Engineer: A tryptophan flanked by cysteines marks this site on WhiB4, a transcriptional regulator from Mycobacterium tuberculosis.

The target sequence is: MSGTRPAARRTNLTAAQNVVRSVDAEERIAWVSKALCRTTDPDELFVRGAAQRKAAVICRHCPVMQECAADALDNKVEFGVWGGMTERQRRALLKQHPEVVSWSDYLEKRKRRTGTAG

The starting 73-residue minibinder is: SPERVYRLAERYIRQGVPLQMEARLFALSDEDAREFYERFYRRALERGVDIVDREGVRLLREIAREIFEELEQ

Analyst: All structures and binding outcomes here are computed, not measured.

Engineer: Take binder mutations E to Q at position 22 and F to Q at 26. E22 salt-bridges target R28, and F26 rests against target R28, I29 and V32. True or false: the pair would favor binding.

Analyst: False; predicted binding weakens. Both glutamines form hydrogen bonds, which probably cannot replace the salt bridge and aromatic ring.

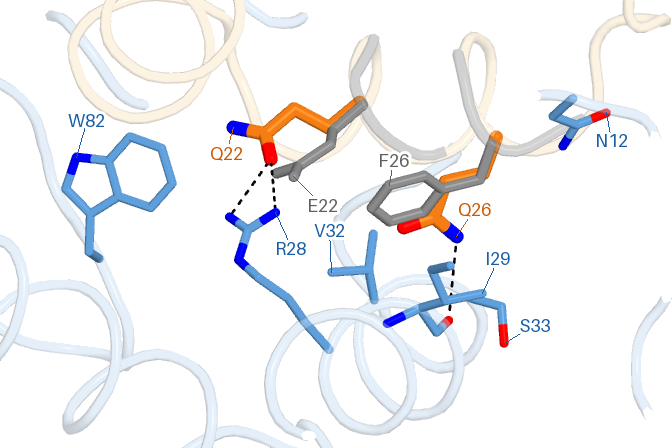
E22Q and F26Q, old side chains gray and new orange, with target N12, R28, I29 and V32 in blue. Only one of the repeated predictions is pictured each time, with dashes for its possible hydrogen bonds; a bond that most other predictions lack is treated as absent in the text.

Engineer: Next are Q to M at 15, F to A at 26 and I to S at 51. Q15 hydrogen-bonds to target N75's backbone, F26 covers that same patch, and I51 grazes target F79. Is this expected to enhance or reduce affinity?

Analyst: It is expected to reduce it greatly. No reliable pose emerges to explain why.

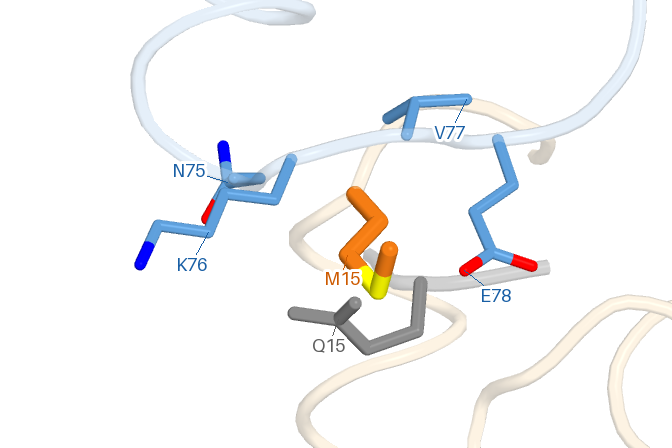
Q15M with target N75, K76 and V77, the old binder overlaid on the new pose.

Engineer: Consider V to L at 52, a loop residue skimming target E78 and F79. Is this mutant worse at binding?

Analyst: No, it's predicted to be slightly better, and becomes the current lead. Leucine settles against target E78, perhaps through its longer reach.

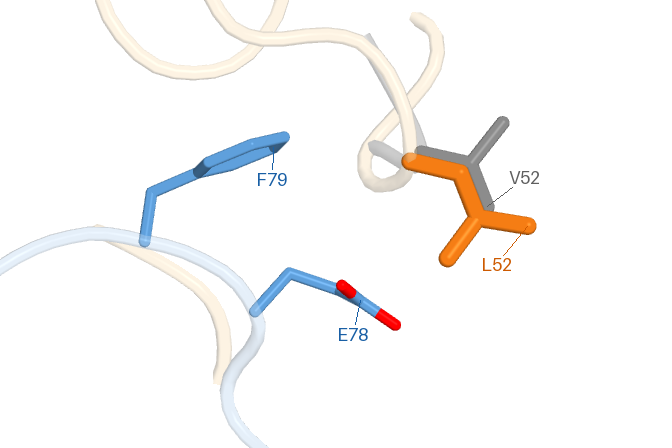
V52L beside target E78 and F79.

Engineer: Now R to D at 14, L to W at 19 and R to Y at 54. R14 contacts target R28 and N75, L19 nestles among target W31, V32, C37 and W82, and R54 salt-bridges target E87. Would this beat the current lead?

Analyst: Probably not; it is predicted to fall far short. The pose shifts, D14 pairs with target R21, W19 also reaches target A35 and C68, and the E87 bridge disappears. Bulk or altered charge could be responsible.

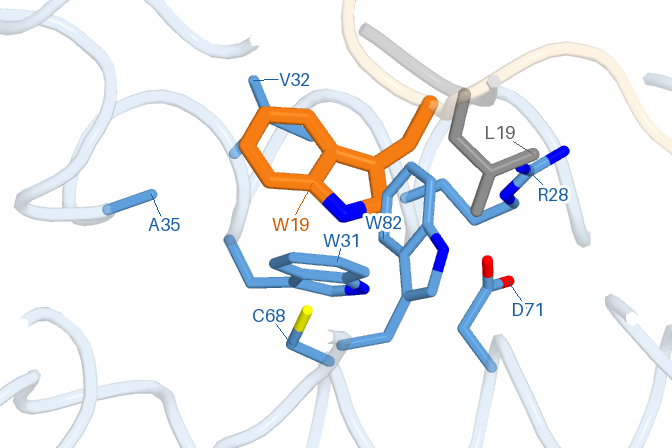
L19W among target W31, V32 and W82, the old binder overlaid on the new pose.

Engineer: Binder A23, in helix 2, lightly touches target V32 and R38. Determine whether binding rises after A to E at 23.

Analyst: No, predicted binding falls sharply, leaving no dependable pose. Despite the nearby arginine, there may be too little room for glutamate.

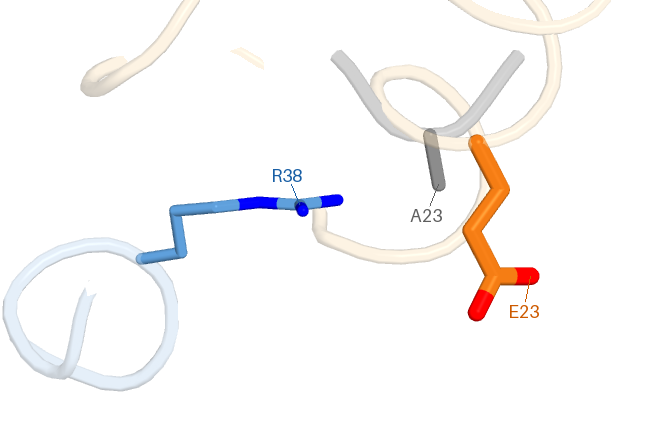
A23E near target R38, the old binder overlaid on the new pose.

Engineer: Take R to D at 14, Q to F at 15 and D to N at 53. R14 and Q15 both contact target N75, while loop residue D53 grazes target F79. True or false: these would favor binding.

Analyst: False; they strongly disfavor modelled binding. The pose is too uncertain to interpret.

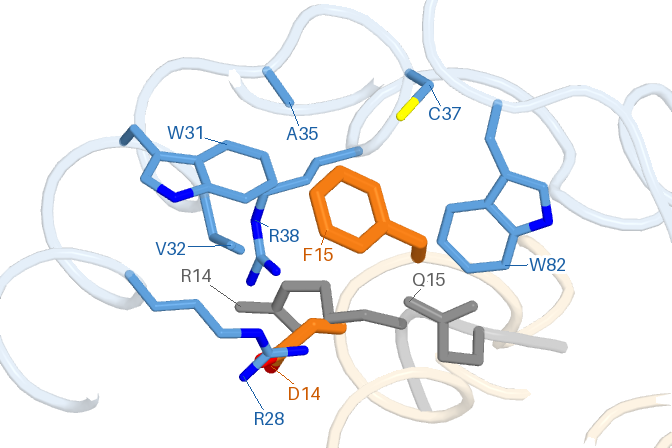
R14D and Q15F with target R28, W31 and W82, the old binder overlaid on the new pose.

Engineer: Binder Q20, in helix 2, hydrogen-bonds to target T40 and C37's backbone. Is Q to H at 20 expected to enhance or reduce affinity?

Analyst: It is expected to do neither, so the current lead stays. Histidine loses both bonds but still lies against target R38 and P42. New contacts from binder E3 and Y6 may compensate.

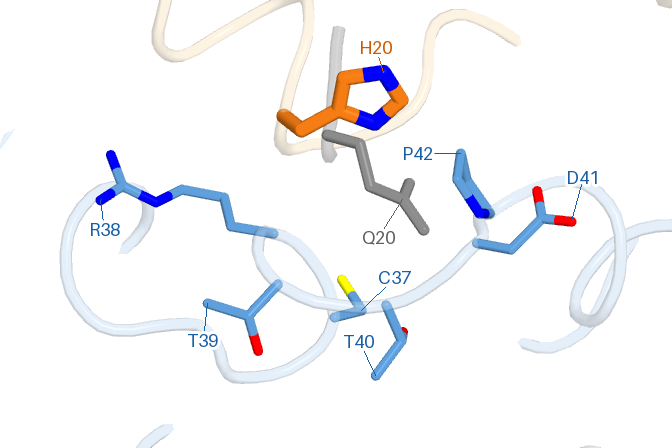
Q20H among target C37, R38, T40 and P42.

Engineer: Consider G to M at 16, L to K at 52 and R to Y at 61. G16 skims target F46, L52 meets target E78, and R61 salt-bridges target D43. Is this mutant worse?

Analyst: Yes, predicted binding is far worse. None of the replacements makes firm contact. The lost bridge plausibly matters, though its effect isn't isolated.

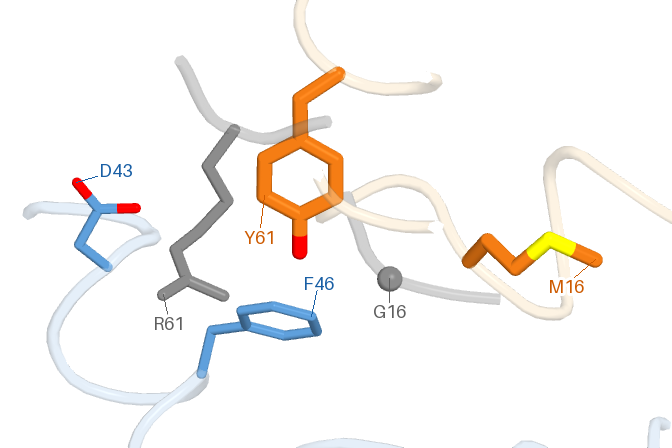
R61Y and G16M with target D43 and F46.

Engineer: Now Q to R at 15, Q to H at 20 and E to L at 22, replacing partners of target N75, T40 and R28, respectively. If built, would this beat the current lead?

Analyst: Probably not; it is predicted to trail badly, with no trustworthy pose. Since H20 alone is tolerated, suspicion falls on the other two or the combination.

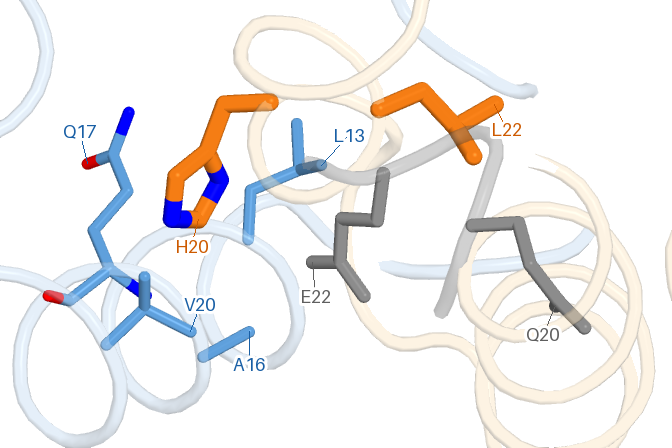
Q20H and E22L with target L13, A16, Q17 and V20, the old binder overlaid on the new pose.

Engineer: Determine whether binding rises after D to Y at 53, where aspartate just brushes target F79.

Analyst: No, it falls in the prediction. Tyrosine gains no real contact, and binder R65 loses its bridge to target D43. The local contacts don't explain this.

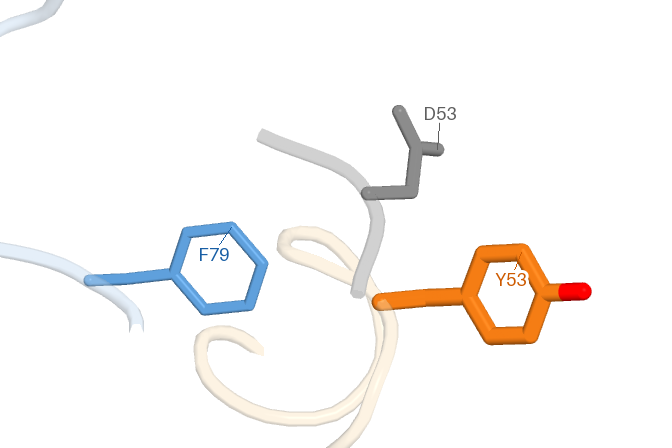
D53Y beside target F79.

Engineer: Take P to G at 18, L to P at 19 and D to T at 53. P18 rests on target P42 and F46, L19 fills the tryptophan pocket, and D53 skims target F79. True or false: these would favor binding.

Analyst: False; predicted binding weakens. P19 keeps only target C37 and W82, and binder Q20 loses both hydrogen bonds. Proline may underfill the pocket.

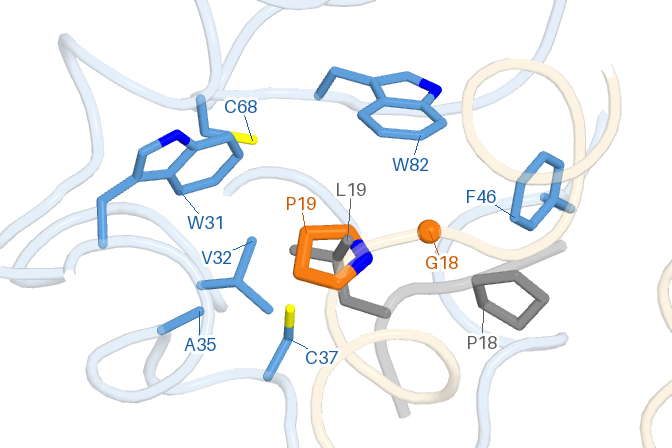
P18G and L19P with target W31, C37, F46 and W82.

Engineer: Next are E to R at 3, P to G at 18 and L to S at 52. E3 has no steady partner, P18 meets target P42 and F46, and L52 meets target E78. Enhancing or reducing?

Analyst: Expected to be slightly enhancing, and all three carry forward. The new residues touch only lightly, but binder Q15, Q20 and R61 gain packing against target V77, T40 and P42, respectively. The binder may seat a little better.

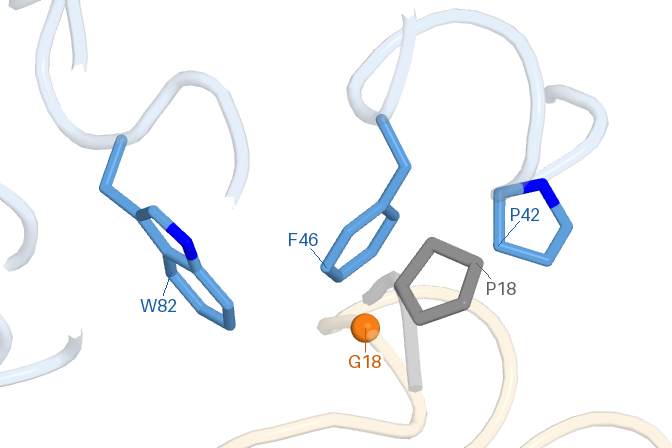
P18G near target P42, F46 and W82.

Engineer: Consider D to T at 53 alone, with aspartate still grazing target F79. Is that worse than the current lead?

Analyst: No, they're predicted to be comparable, and it isn't kept. Threonine's contact is just as faint, which may be why.

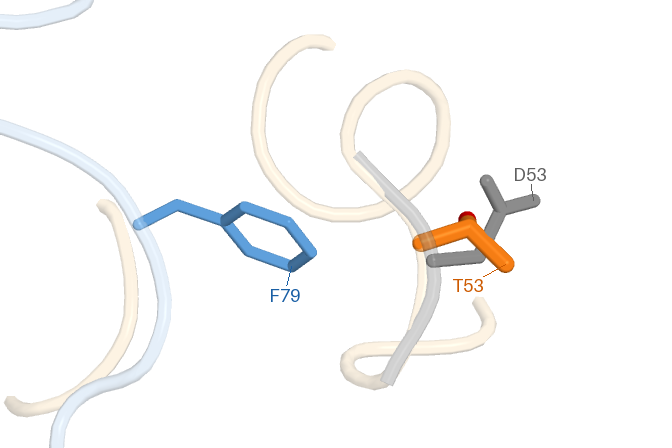
D53T beside target F79.

Engineer: Combine V to L at 17 with D to T at 53. V17, in helix 1, brushes target P42, as D53 does target F79. Would this beat the current lead?

Analyst: Most likely, yes; predicted binding improves, and both are kept. Because T53 alone changes little, L17 probably contributes. It only skims target P42 and F46, so contacts leave the gain unexplained.

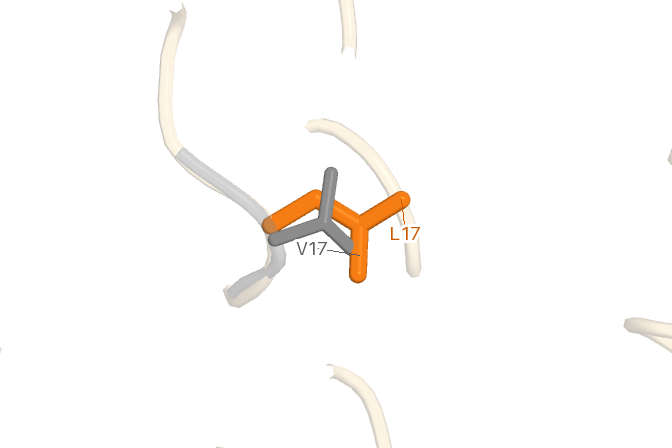
V17L, with no target residue close enough to draw.

Engineer: Now G to M at 16, Q to I at 20 and E to D at 22. G16 grazes target F46, Q20 hydrogen-bonds to target T40, and E22 salt-bridges target R28. Does binding rise?

Analyst: No, computed binding falls steeply, without a reliable pose. Isoleucine's side chain cannot hydrogen-bond and aspartate has less reach, but either explanation is conjecture.

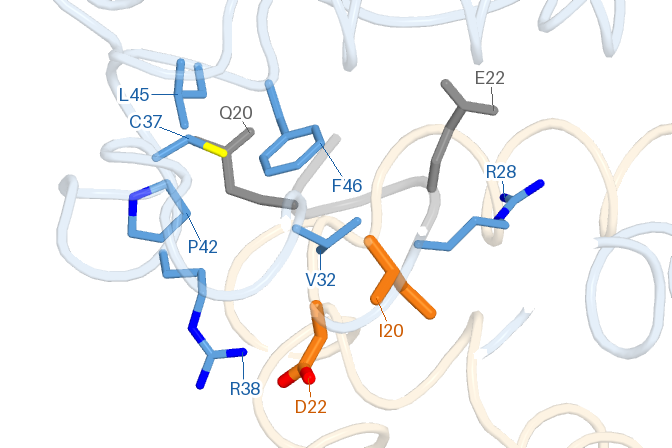
Q20I and E22D with target R28, C37, R38 and P42.

Engineer: Binder L19 sits among target W31, V32, C37, C68 and W82. True or false: L to F at 19 would favor binding.

Analyst: False; it is predicted to disfavor binding. Phenylalanine keeps those neighbors and adds target A35, but binder Q20 loses its hydrogen bond to target T40. The ring may be too bulky to seat well.

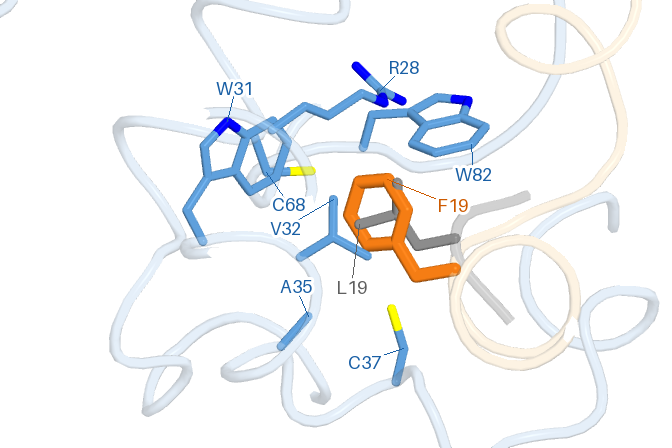
L19F among target W31, A35, C68 and W82.

Engineer: Binder R54, in helix 4, lies against target R48 and F79 and salt-bridges target E87. Is R to K at 54 expected to enhance or reduce affinity?

Analyst: It is expected to reduce it. Lysine keeps the packing but loses the bridge, suggesting that arginine's reach and forked tip matter beyond charge.

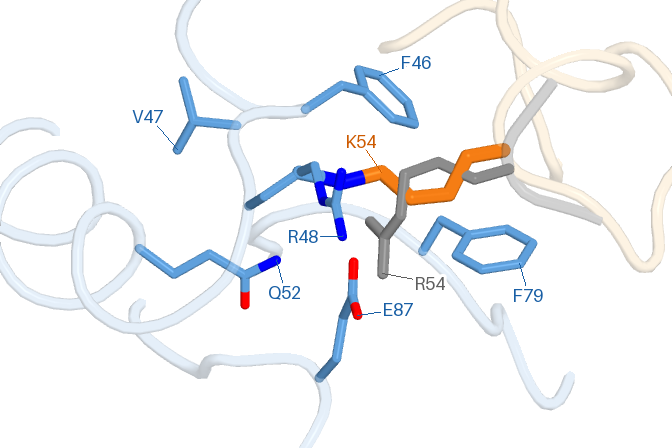
R54K with target R48, F79 and E87.

Engineer: Which design is best overall?

Analyst: The mutant carrying E to R at 3, V to L at 17, P to G at 18, V to S at 52 and D to T at 53. It is predicted to bind far better than the start, with a confidently modelled interface.

Its sequence is: SPRRVYRLAERYIRQGLGLQMEARLFALSDEDAREFYERFYRRALERGVDISTREGVRLLREIAREIFEELEQ

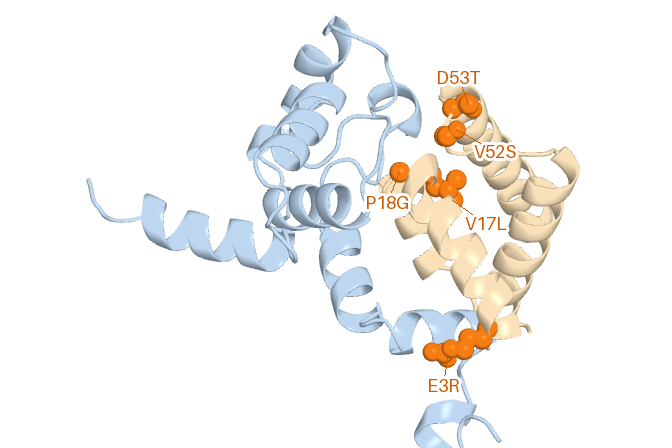
The final complex, target pale blue and binder pale orange, with side chains that differ from the start as orange spheres.

Engineer: What does this target want from a binder?

Analyst: In binder helix 2, the predictions favor leucine at 19 between target W31 and W82, a small residue at 23, glutamate at 22 for target R28, and phenylalanine at 26 over target I29 and V32. Glutamines at 15 and 20 supply hydrogen bonds, though 20 tolerates histidine. In helix 4, they favor arginines at 54, 61 and 65, facing target E87, D43 and D41. Support for binder positions 15, 22, 26 and 61 comes from combined mutations, and for 65 from contacts alone.

The predicted gains come from mutations at the interface's edge, with the central side chains preserved. On the binder, avoid aromatic bulk at 19, glutamate at 23, tyrosine at 53 and lysine at 54.